# Designing a nanobody against FlgN

The target is the FlgN protein from Mitsuokella.

Target sequence: MMKQNESIREAISILQEQAETLGLCLSRYRSLQALLREKQAWHGVAEATKEIEPLLARLAALVKRQQGFLADKGTARMTRFVVQQGAGSLRDTALRLIKRVAELETALRRESADAQMLLENSHHFAVFNINVMTAVKANETYVPPGAAETEHARGVKMFDANV

Starting nanobody, numbered sequentially like the target: QVQLVESGGGLVQAGGSLRLSCAASRRTSSLNAMAWFRQAPGKEREFVAKINSRDGSTTYGDSVKGRFTISRDNAEYLVYLQMDSLKPEDTAVYYCAALEITGILGIPDIRFYWGQGTQVTVSS

All structures and effects on binding here are a model's informed guesses, not measurements.

## CDR3 and its neighbouring loops

Step 1. The binder's Ile110, in CDR3, rests against target Thr49, Gln116 and Leu119. What does I110W do?

Prediction: Predicted affinity decreases, so the starting design remains the best design so far. Trp110 trades target Thr49 for Leu32 and Ala115, and the binder shifts, losing contacts with target Trp42 and Val45. The bulky ring probably fits only by displacing its surroundings.

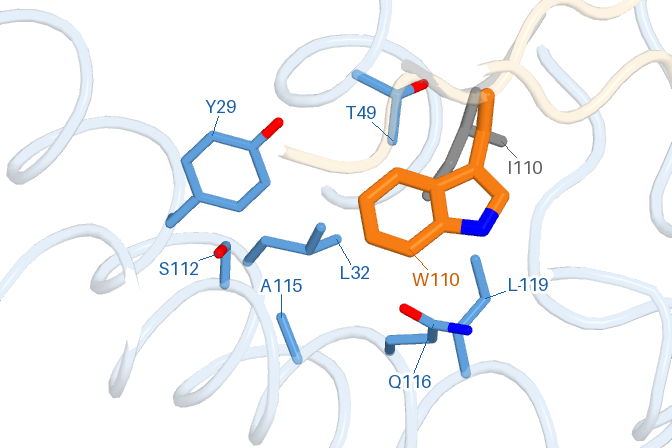
I110W near target Thr49, Gln116 and Leu119, with the old side chain gray, the new one orange and target residues blue. Each close-up shows one of several predicted models, with close polar atoms joined by dashes; only those that persist from model to model count as bonds in the text.

Step 2. CDR3's Ile107 nestles among target Tyr29, Leu56, Leu108, Arg109 and Met158. What follows from I107S?

Prediction: Predicted affinity decreases sharply, and the swap is dropped. The model cannot place the binder reliably, likely because small, polar serine leaves a largely hydrophobic pocket unfilled.

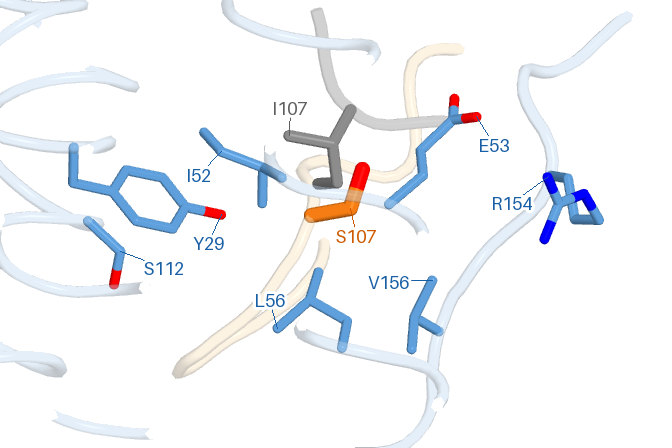
I107S with target Tyr29, Leu56 and Ser112.

Step 3. In CDR3, Ile104 touches target Leu56, while Gly106 grazes target Arg109 and Val136. How does I104F + G106L fare?

Prediction: A large decrease in predicted affinity rules the pair out. No dependable pose emerges. Both swaps add bulk, and either could crowd the loop.

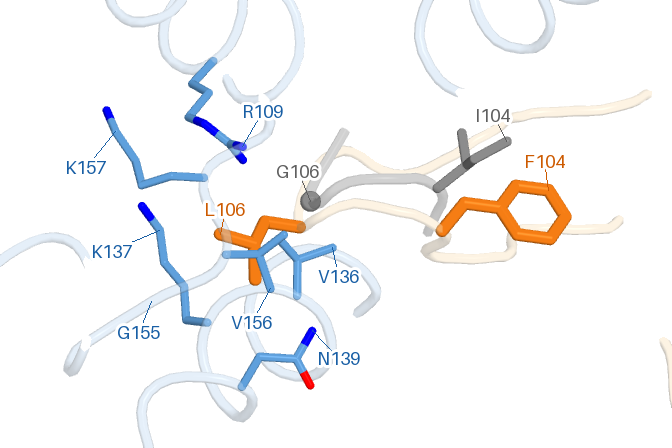
I104F + G106L with target Arg109 and Val136.

Step 4. CDR2's Ser57 has no lasting target contact, and CDR3's Arg111 forms a salt bridge with target Glu53. What about S57D + R111N?

Prediction: Predicted affinity decreases, and neither swap is kept. Asp57 makes no steady contact, Asn111 hardly reaches Glu53, and a shift brings the binder's Asp109 near that same negative charge. Trading attraction for repulsion is a plausible cause, though the swaps are not separated.

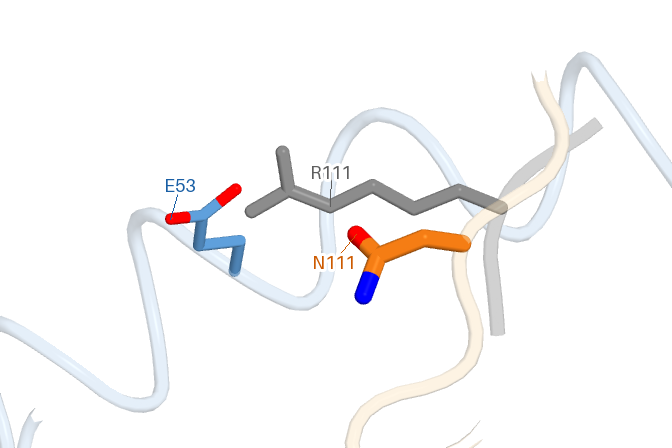
R111N with target Glu53.

Step 5. Phe112 in CDR3 lies against target Trp42, Val45, Ala46, Thr49, Leu119 and Phe125. What happens with F112H?

Prediction: Predicted affinity decreases steeply, and Phe112 stays. The binder's placement becomes uncertain. Histidine is also a ring, but probably too polar for this oily patch.

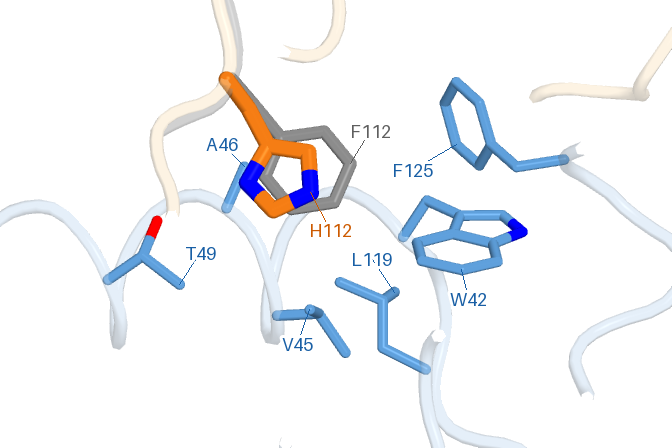
F112H with target Trp42, Val45, Ala46 and Leu119.

Step 6. Neither Arg54 nor Ser57 in CDR2 touches the target consistently. What is the effect of R54L + S57T?

Prediction: Predicted affinity is essentially unchanged, so the starting design stands. The replacements make no steady contact either, which presumably explains the indifference.

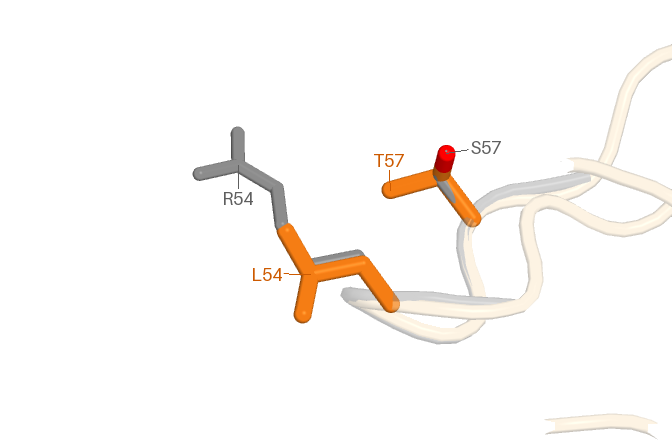
R54L + S57T, with no target residue close enough to draw.

Step 7. In CDR3, Gly103 brushes target Val136, Ile104 touches target Leu56, and Ile107 sits between target Tyr29, Leu56 and their neighbours. What does G103E + I104V + I107S bring?

Prediction: Predicted affinity decreases greatly, and all three are discarded. There is no trustworthy pose. I107S does comparable damage alone, so little can be learned about the other two.

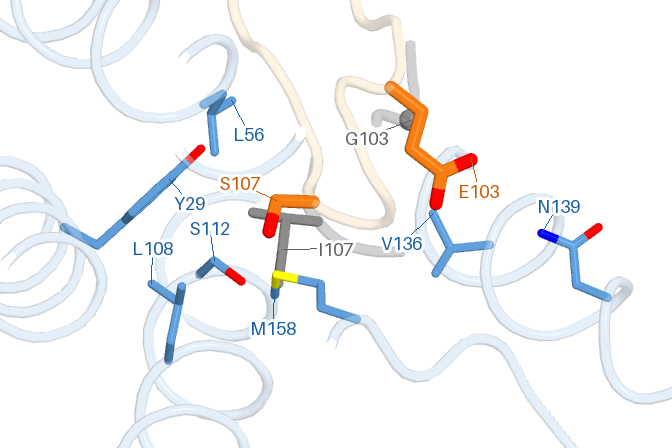
G103E and I107S with target Tyr29, Leu56, Leu108 and Val136.

Step 8. CDR1's Asn32 just reaches target Ile130, and CDR3's Arg111 pairs with target Glu53. How does N32D + R111T compare?

Prediction: The pair is set aside after a large decrease in predicted affinity. The model finds no convincing arrangement. Threonine cannot form the salt bridge, but the added negative charge at 32 may also matter.

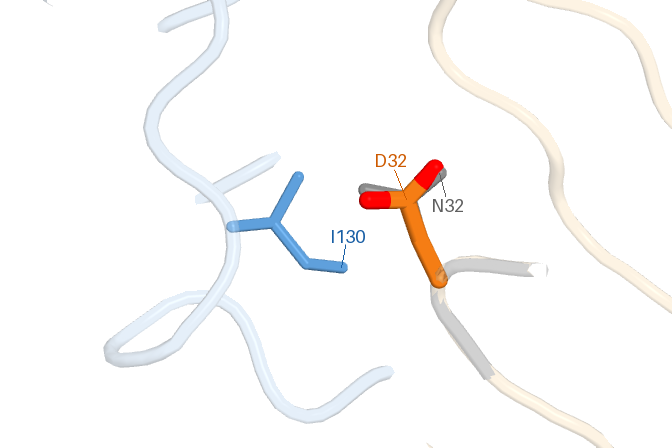
N32D with target Ile130.

## The middle of CDR3

Step 9. The binder's Ile101 contacts target Val132. Its Leu105 covers target Leu59, Ala60, Val63 and Met158, and makes a backbone hydrogen bond to target Arg109. What comes of I101P + L105N?

Prediction: Predicted affinity decreases sharply, leaving the starting design in place. The pose is unreliable. Proline may distort the loop, or asparagine may be too polar for the surface beneath it.

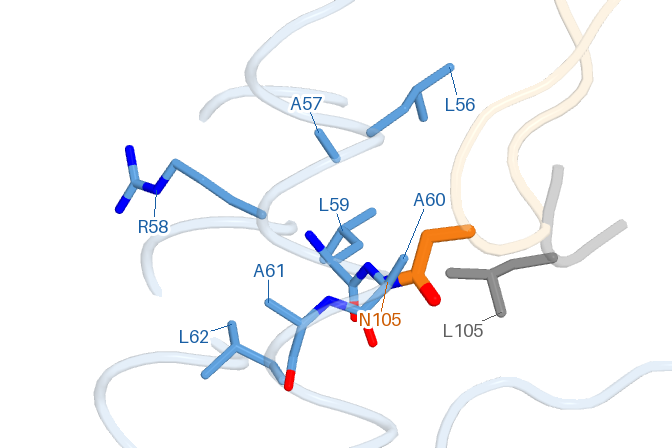
L105N with target Leu56, Leu59 and Ala60.

Step 10. With the binder's Leu105 on that same patch around target Leu59, what does L105V do?

Prediction: Predicted affinity increases, making this the best design so far. Val105 gives up target Val63 but keeps the other contacts, and the binder shifts so that its Trp114 meets target Ala46. A smaller, still hydrophobic side chain may let the loop settle better.

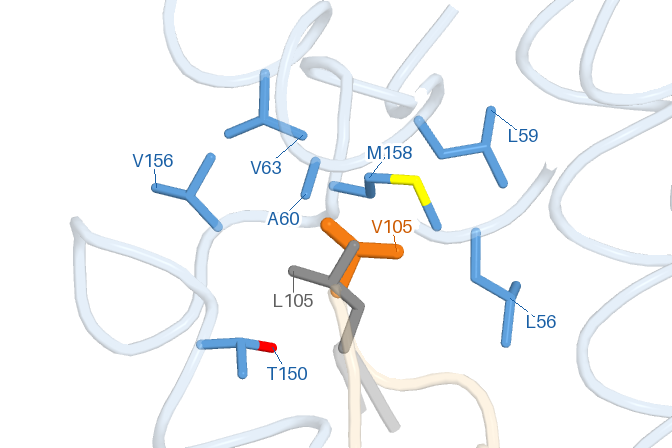
L105V with target Leu59, Ala60, Val63 and Met158.

Step 11. CDR2's Asn52 has no regular partner, while CDR3's Gly106 now makes a backbone hydrogen bond to target Arg109. What about N52Y + G106S?

Prediction: Predicted affinity decreases heavily, and the pair is dropped. No reliable pose is found. As in step 3, the loop may need glycine's flexibility or small size, but neither step changes 106 alone.

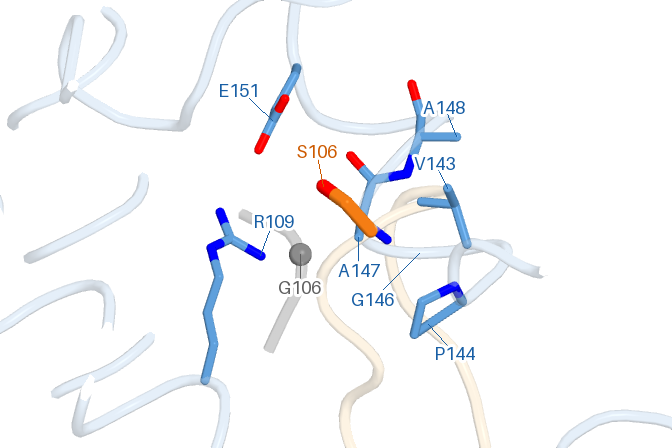
G106S with target Arg109, Val143 and Pro144.

Step 12. The binder's Ile104 still leans on target Leu56. How does I104T fare?

Prediction: There is a large decrease in predicted affinity, so Ile104 stays. The model loses confidence in the pose. Threonine may offer too short a stretch of hydrocarbon to cover Leu56.

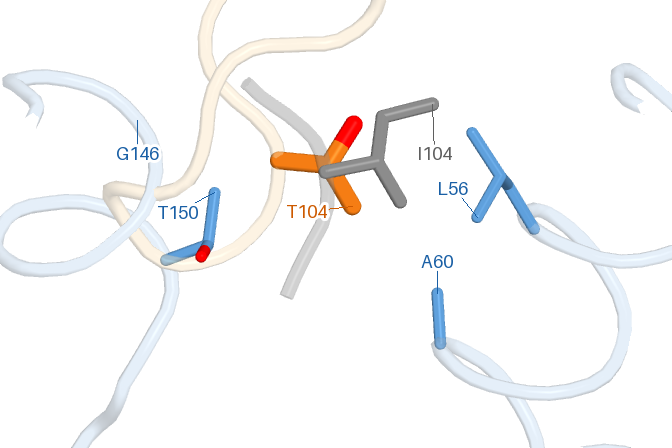
I104T with target Leu56 and Ala60.

Step 13. CDR2's Lys50 now lies against target Phe125, and CDR3's Ile104 against target Leu56. What follows from K50I + I104R?

Prediction: Predicted affinity increases, and both swaps enter the best design so far. Ile50 meets target His123, and Arg104 spans target Leu56 and Ala57. The shifted binder gains contacts with target His123 and Glu120, while losing some with target Phe125 and Val105's hydrogen bond to target Arg109. Arginine's long stem may provide the packing threonine cannot, though either swap could drive the gain.

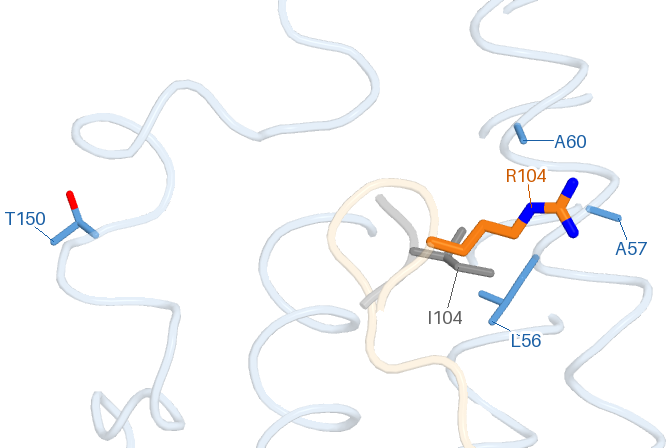
I104R with target Leu56, Ala57 and Ala60.

## Around target Trp42, Glu53 and Glu120

Step 14. CDR1's Asn32 now skims target Glu120, CDR2's Ile50 touches target His123, and CDR3's Asp109 rests on target Leu56. What does N32Y + I50K + D109Y do?

Prediction: An increase in predicted affinity makes this the best design so far. Tyr32 lies against target Leu119 and hydrogen-bonds to its backbone, the restored Lys50 meets target Trp42, and Tyr109 covers target Glu53 and Leu56. The binder moves again, gaining contacts with target Trp42 and His43, regaining Val105's hydrogen bond and losing several contacts around target Leu119 to His123. Added aromatic packing and one less negative charge near Glu53 may both help, but the credit cannot be divided.

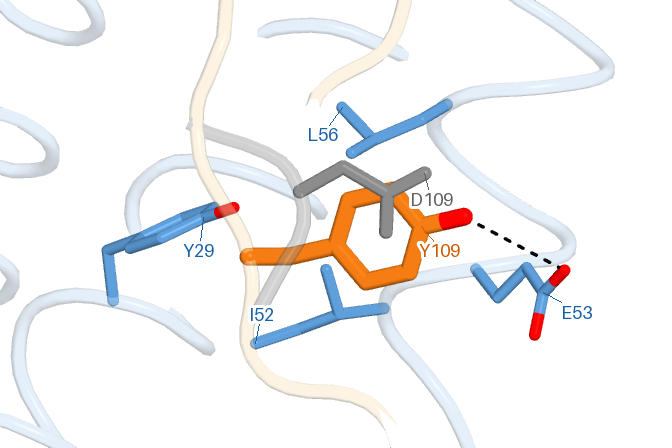
D109Y with target Tyr29, Glu53 and Leu56.

Step 15. CDR3's Arg111 still forms its salt bridge with target Glu53. What happens with R111K?

Prediction: Predicted affinity increases, and Lys111 joins the best design so far. The salt bridge persists, while the binder's Val105 loses its hydrogen bond to target Arg109. These contacts do not explain the gain.

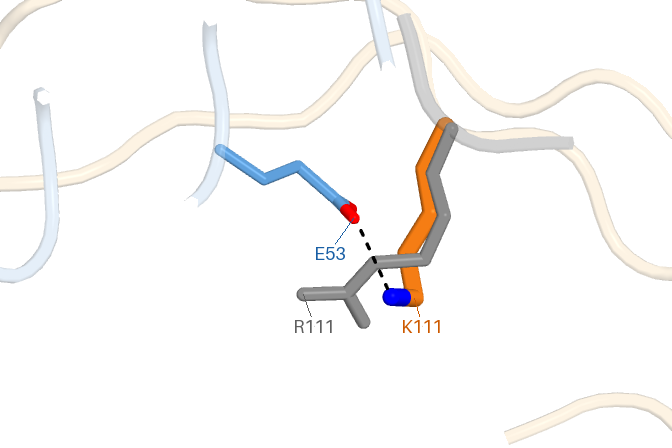
R111K with target Glu53.

Step 16. CDR2's Lys50 sits against target Trp42. How does K50Y compare?

Prediction: Predicted affinity decreases sharply, so Lys50 stays. Tyr50 touches target Trp42 and His123, the binder's Asn52 also reaches His123, and Val105's hydrogen bond returns. However, the binder's Glu44 loses its hydrogen bond to target His43, and its Ile110 and Phe112 lose contacts with target Thr49. The rigid ring may wedge these surfaces apart.

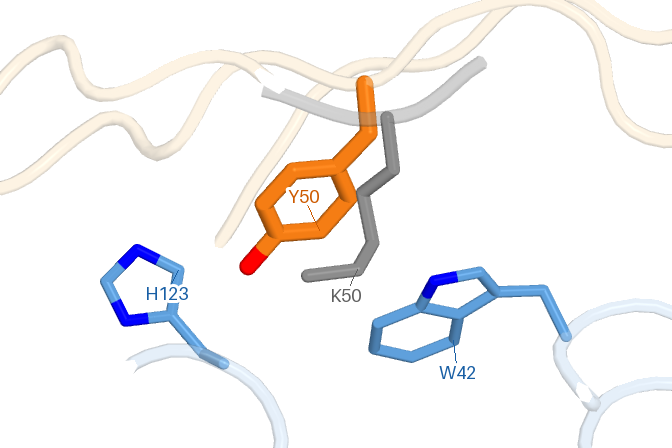
K50Y with target Trp42 and His123.

Step 17. CDR2's Arg54 now hydrogen-bonds to the backbone of target Glu120, and CDR3's Lys111 pairs with target Glu53. What is the effect of R54K + K111R?

Prediction: Predicted affinity decreases, and neither swap is kept. Lys54 has no steady contact, while Arg111 retains the salt bridge. Undoing step 15 could account for the decrease, and the lost hydrogen bond may add to it.

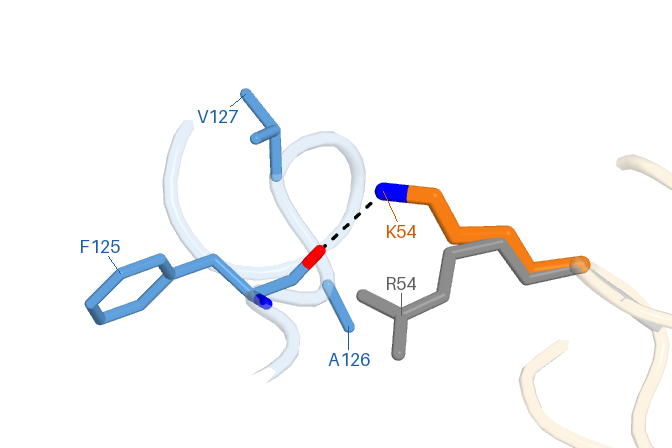
R54K with target Phe125, Ala126 and Val127.

## The complete interface

The overall best design comes from step 15 and carries N32Y + I104R + L105V + D109Y + R111K. Its modelled interface is confident, and its predicted affinity is far above the starting design's.

Final sequence: QVQLVESGGGLVQAGGSLRLSCAASRRTSSLYAMAWFRQAPGKEREFVAKINSRDGSTTYGDSVKGRFTISRDNAEYLVYLQMDSLKPEDTAVYYCAALEITGRVGIPYIKFYWGQGTQVTVSS

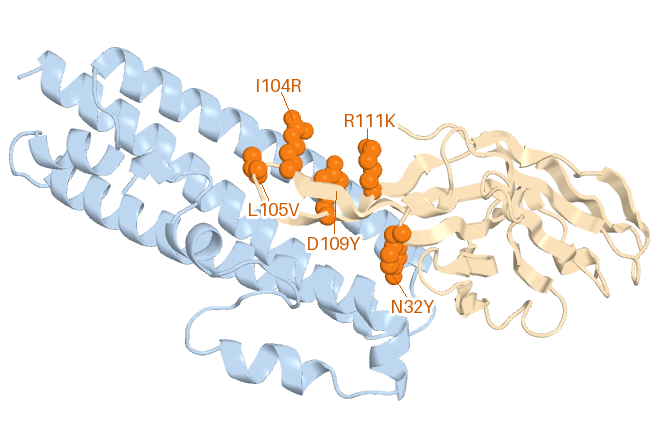
The final complex, with the target pale blue, the binder pale orange and side chains that differ from the start as orange spheres.

## What FlgN wants from a binder

The predictions favor a CDR3 that lays hydrophobic side chains along the target's helices. Binder Ile107 fills the pocket at target Tyr29, Leu56 and Leu108, Phe112 covers target Val45, Ala46 and Thr49, and Ile110 meets target Leu119. Compact valine is preferred to leucine at 105, over target Leu59 and Ala60. Position 104 seems to need enough length to cover target Leu56, as isoleucine or arginine has. Position 111 appears to want a positive charge facing target Glu53, preferably lysine.

Binder tyrosines at 32 and 109 look well suited to target Leu119 and Leu56 respectively, though they are only tested together. Binder Tyr32, Phe37, Phe47, Lys50 and Leu99 gather around target Trp42, while Arg54 reaches the backbone of target Glu120.

The predictions disfavor serine at binder position 107, histidine at 112, threonine at 104, and bulky rings at 110 and 50. On weaker evidence from combined swaps, they also argue against replacing Gly106 or removing the positive charge at 111.